Minibinder mutations at the surface of VapC49

A lone arginine stood out among the largely nonpolar residues of the binding site on the target, the ribonuclease VapC49 from Mycobacterium tuberculosis. All structures and effects on binding described here were computational predictions, not measurements.

Target sequence: MPLVYFDASAFVKLLTTETGSSLASALWDGCDAALSSRLAYPEVRAALAAAARNHDLTESELADAERDWEDFWAATRPVELTATVEQHAGHLARAHALRGADAVHLASALAVGDPGLVVAVWDRRLHTGAHAAGCRVAPAQLDP

Starting binder sequence: NEKIKKKVLSQLLFWVEIGYWMLSDEVKEKIKELIKQAEEVGLPEKHIEEAKEKLKEYEKKFKN

The 64-residue binder met the target through its first helix, with Phe14 against the target's N-terminus and a neighbouring helix, and Glu17 and Trp21 along the loop carrying target Arg136. The starting binder served as the first running best.

Design 1, Val8Ile+Ser10Asn+Trp15Lys+Trp21His, replaced two tryptophans. Trp15 had touched target Met1, while Trp21 had lain against target His131, Arg136 and Val137, hydrogen bonding to the Val137 backbone. Ser10 had only grazed the target, and Val8 had no stable contact. With these mutations, predicted binding fell sharply. No reliable binding position emerged, perhaps because lysine and histidine could not replace the broad indole surfaces.

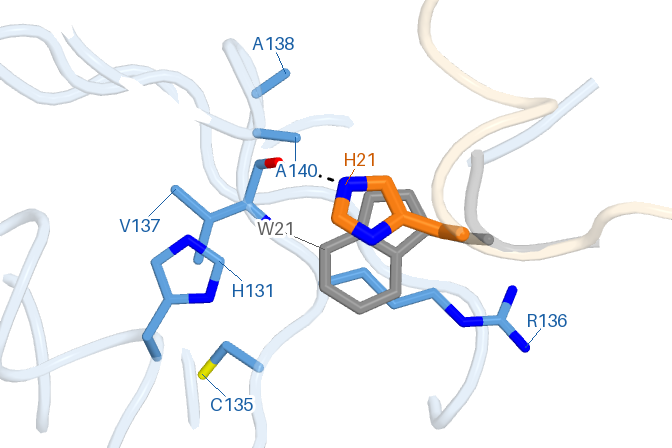
Trp21His, with the old side chain gray, the new one orange, and target residues including His131, Arg136 and Val137 blue. In every panel, a dashed line is a polar contact in that particular model; the text counts only contacts that most of the models share.

Design 2, Leu23Lys+Ile31Met+Asn64Gln, changed residues with no lasting hold on the target. It was predicted to be a better binder and became the running best. The new side chains also stayed off the target, but binder Ser10 gained a hydrogen bond to target Asp29, and binder Trp21 traded target His131 for Val118. Binder Glu17 and Tyr20 lost some packing, so the contacts did not clearly explain the gain.

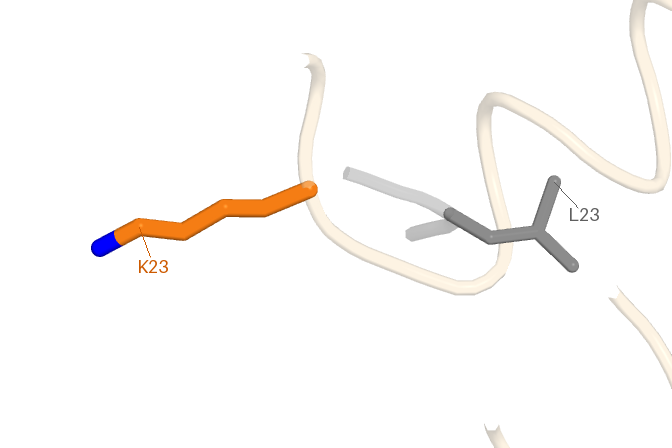
Leu23Lys, with the old binder overlaid on the new pose and no target residue close enough to draw.

Design 3, Asn1Ser+Lys23Pro+Met31Ile, also altered positions outside the interface. Relative to the running best, it was predicted to bind worse. Packing grew at target Leu23, Ala26 and Pro139, but the hydrogen bond to target Asp29 disappeared, as did the tryptophan contacts with target Met1 and Val118. Proline may have constrained the loop after the binding helix.

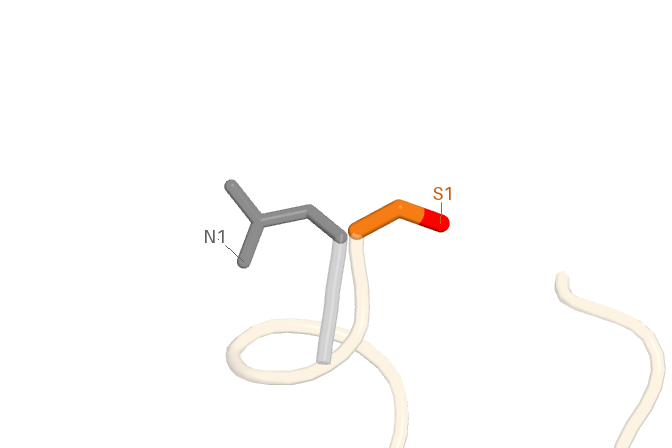
Asn1Ser, with no target residue near enough to show.

Design 4 was Lys7Phe+Trp21His+Glu29Lys. Of these, only Trp21 had engaged the target, at Val118 and Arg136. The combination was notable for severely impairing predicted binding. The binder found no convincing placement, which again suggested that histidine was too small or polar to stand in for Trp21.

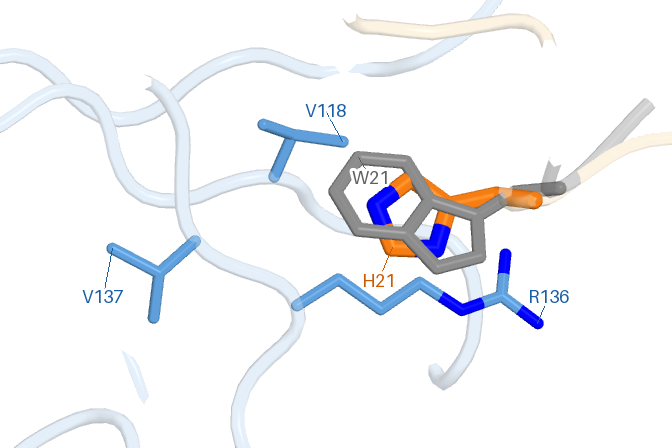
Trp21His beside target Val118, Arg136 and Val137.

Design 5 was Leu13His+Phe14His+Trp15Val. Leu13 had rested on target Ser22, Trp15 on target Met1, and Phe14 among target Met1, Pro2, Ala26, Leu27 and Gly30. Making these mutations sent computed binding far down. The binding position became uncertain, plausibly because polar histidines suited this greasy patch poorly.

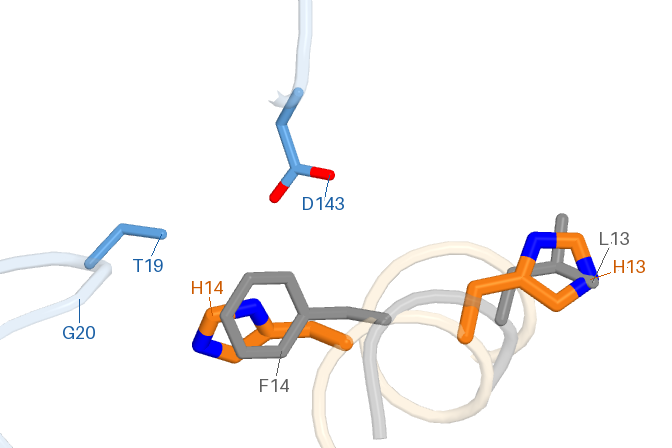
Phe14His and Leu13His with target Thr19, Gly20 and Asp143, the old binder overlaid on the new pose.

Design 6 was Asn1Met+Trp15Tyr+Met22Glu+Lys28Glu, where only Trp15 had a steady partner, target Met1. It was predicted to be a slightly better binder and became the running best. Tyr15 merely brushed that methionine, while Glu22 formed a salt bridge with target Arg136. Packing increased at target Leu23, Ala26 and Pro139, though contacts with target Asp29 and Val118 lapsed. The new charge pair may have helped, but it was not tested alone.

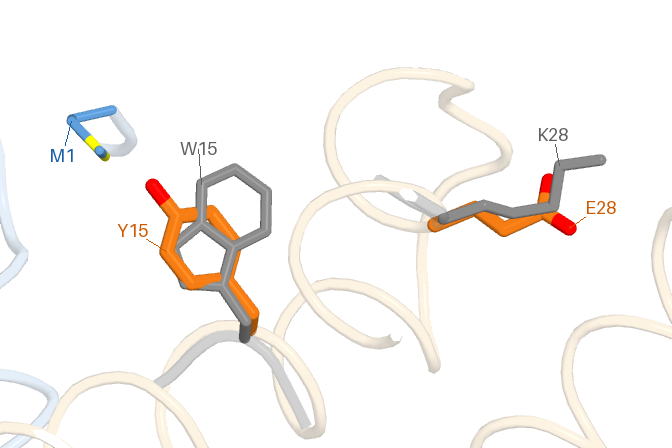
Trp15Tyr and Lys28Glu, shown with target Met1.

Design 7 was Leu13Gln+Phe14Leu+Trp21Tyr. Leu13 had touched target Ser22 and Leu23, Phe14 the patch around target Leu27, and Trp21 target His131, Arg136, Val137 and Ala140. It was expected to bind far worse than the running best. No dependable complex was modelled, possibly because both aromatic anchors shrank while position 13 turned polar.

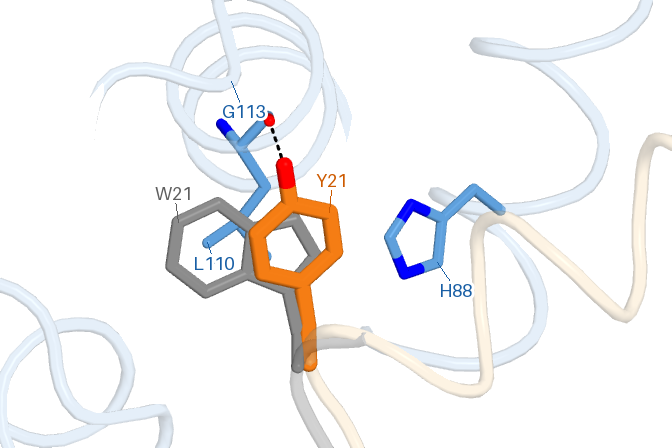
Trp21Tyr with target His88, Leu110 and Gly113, the old binder overlaid on the new pose.

Design 8, Leu9Phe+Glu26Lys+His47Asp+Glu57Ile, replaced residues that had no regular target partners. It merited a look because it nonetheless impaired predicted binding. Phe9 reached target Ser22, but binder Ser10, Leu13 and Trp21 lost target Ala26, Leu23 and Ala140, respectively. The bulkier ring may have nudged the helix out of place.

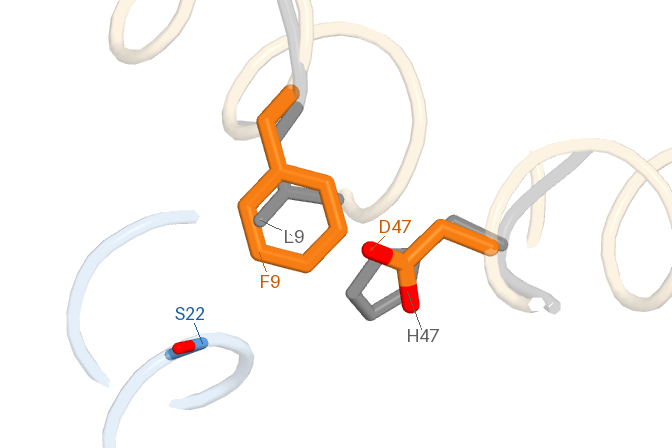
Leu9Phe and His47Asp, shown with target Ser22.

Design 9 was Ser10Val+Glu17Leu+Tyr20Trp+Trp21Ile. Glu17 had lain against target Leu23, Ala138 and Pro139 and hydrogen bonded to the target's Ala140 backbone. Ser10 had touched target Ala26, Tyr20 target Ala140, and Trp21 the target's Arg136 loop. With these mutations, expected binding dropped steeply. The binder had no settled position, and a likely factor was that leucine and isoleucine side chains cannot hydrogen bond to the target backbone.

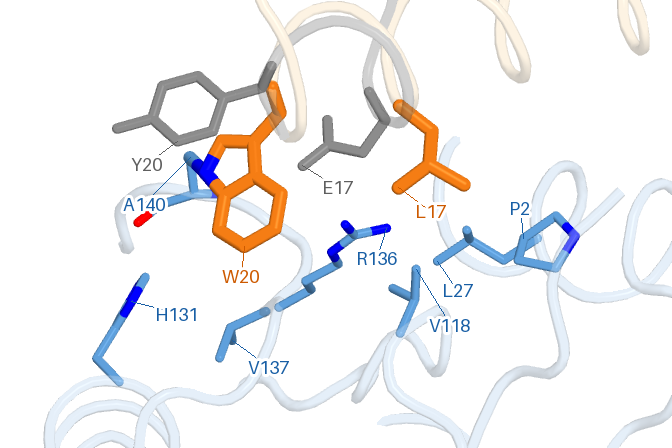
Glu17Leu and Tyr20Trp, with target residues including Leu27, Arg136, Val137 and Ala140.

Design 10 was Ser10Leu+Phe14Val+Trp21Phe+Glu22Phe. Ser10 and Phe14 had met the target helix around Ala26, while Trp21 and Glu22 had shared target Arg136. It was predicted to be a much poorer binder than the running best. No trustworthy arrangement appeared, perhaps because valine covered less surface and the phenylalanines offered neither a hydrogen bond nor a charge.

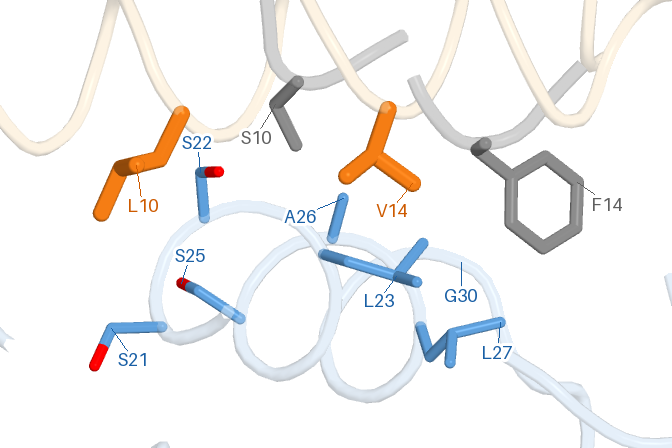
Phe14Val and Ser10Leu, with target residues including Ser22, Ala26, Leu27 and Gly30.

Design 11 was Leu13Tyr+Phe14Tyr+Trp21Val+Glu22Gln. The first pair had covered the target helix from Ser22 to Gly30, and the second had held the target's Arg136 loop. Relative to the running best, it was computed to bind far worse. Its placement was unresolved, and losing the indole and the charge could have mattered as much as adding hydroxyls to a nonpolar face.

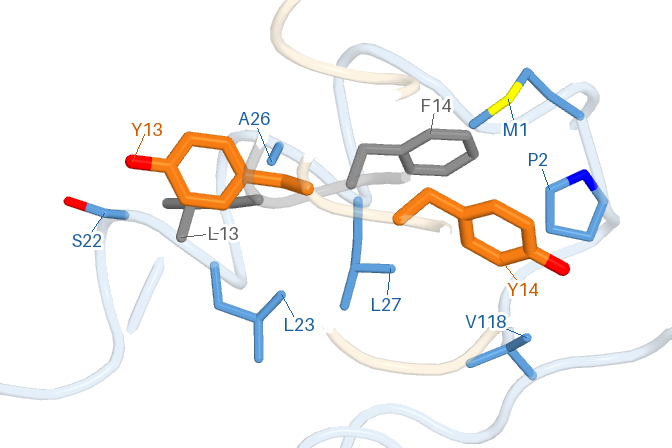
Phe14Tyr and Leu13Tyr, with target residues including Met1, Pro2, Leu23 and Leu27.

Design 12 was Glu2Lys+Leu9Phe+Tyr20Leu. Only Tyr20 had made steady contact, with target Ala140. The set was of interest for greatly weakening modelled binding. Leu20 did not keep that contact, Phe9 only skimmed target Ser22, and binder Glu17 lost its packing on target Ala138 and Pro139. New contacts with target Leu27 and Val118 apparently could not offset a looser hold on the loop.

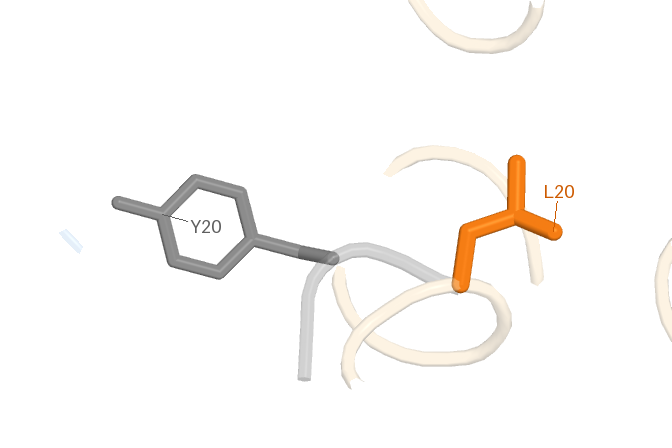
Tyr20Leu, with the old binder overlaid on the new pose and no target residue within drawing range.

Design 13 was Val16Gly+His47Asp+Glu57Ile+Tyr58Arg, at positions that had no persistent target contact. With these mutations, predicted binding went up, and the design became the running best. None of the new residues engaged the target. Binder Ile18 gained target Pro2, while binder Ser10 and Trp21 lost target Ala26 and Ala140, leaving the improvement largely unexplained. His47Asp+Glu57Ile had also appeared in design 8, so that pair did not guarantee a gain.

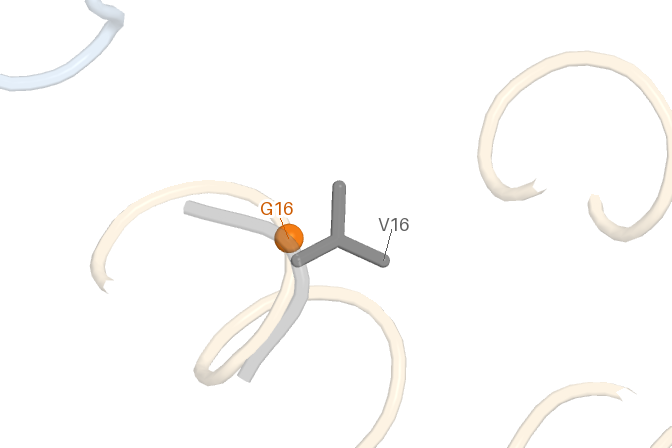
Val16Gly, with no target residue close enough to appear.

Design 14 was Phe14Glu+Ile18Tyr+Glu22Lys. Phe14 had filled its nonpolar patch, Ile18 had touched target Pro2, and Glu22 had paired with target Arg136. It was predicted to be a far poorer binder than the running best. No clear binding mode remained, likely because glutamate brought charge to a hydrophobic surface and lysine faced a like charge.

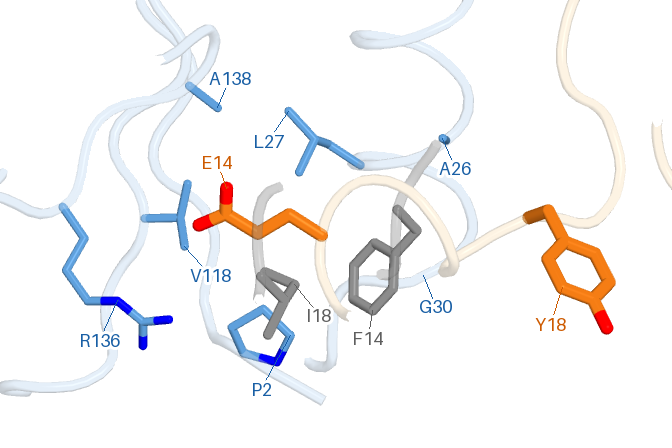
Phe14Glu and Ile18Tyr, with target residues including Pro2, Leu27, Val118 and Arg136.

The overall best was design 13, which carried the mutations of designs 2 and 6 along with its own. It was predicted to bind far better than the start, through a confidently modelled interface.

Final binder sequence: MEKIKKKVLSQLLFYGEIGYWEKSDEVEEKMKELIKQAEEVGLPEKDIEEAKEKLKIREKKFKQ

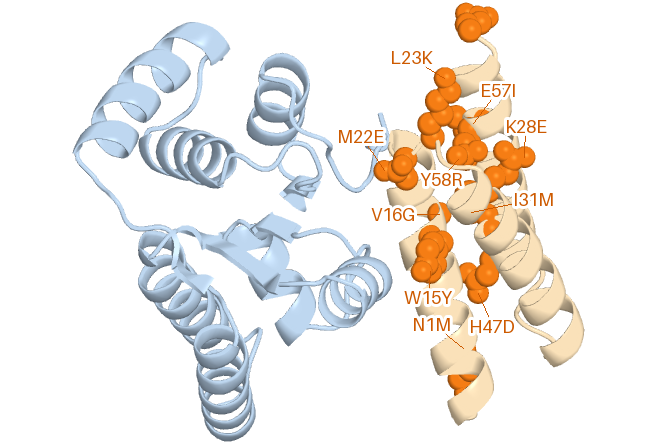
The final complex, with the target pale blue, the binder pale orange, and side chains that differ from the start as orange spheres.

The predictions favored two aromatic anchors on the binder: Phe14 in the nonpolar patch around target Pro2 and Leu27, and Trp21 against target Arg136, hydrogen bonding to the target's Val137 backbone. Every design that replaced either fared far worse, even with another aromatic, though neither was mutated alone. Around them, the favored binder had aliphatic Leu13 and Ile18 for packing, Glu17 to hydrogen bond to the backbone of target Ala140, Tyr20 to cover that alanine, and an acidic Glu22 facing target Arg136.

The predictions disfavored combinations that shrank the anchors or made them more polar, removed the backbone hydrogen bonds, or put phenylalanine at binder position 9 or proline at 23. Binder position 15 tolerated tyrosine. Mutations outside the interface moved predicted binding in both directions, and every gain came with binder Leu13, Phe14, Glu17, Tyr20 and Trp21 intact.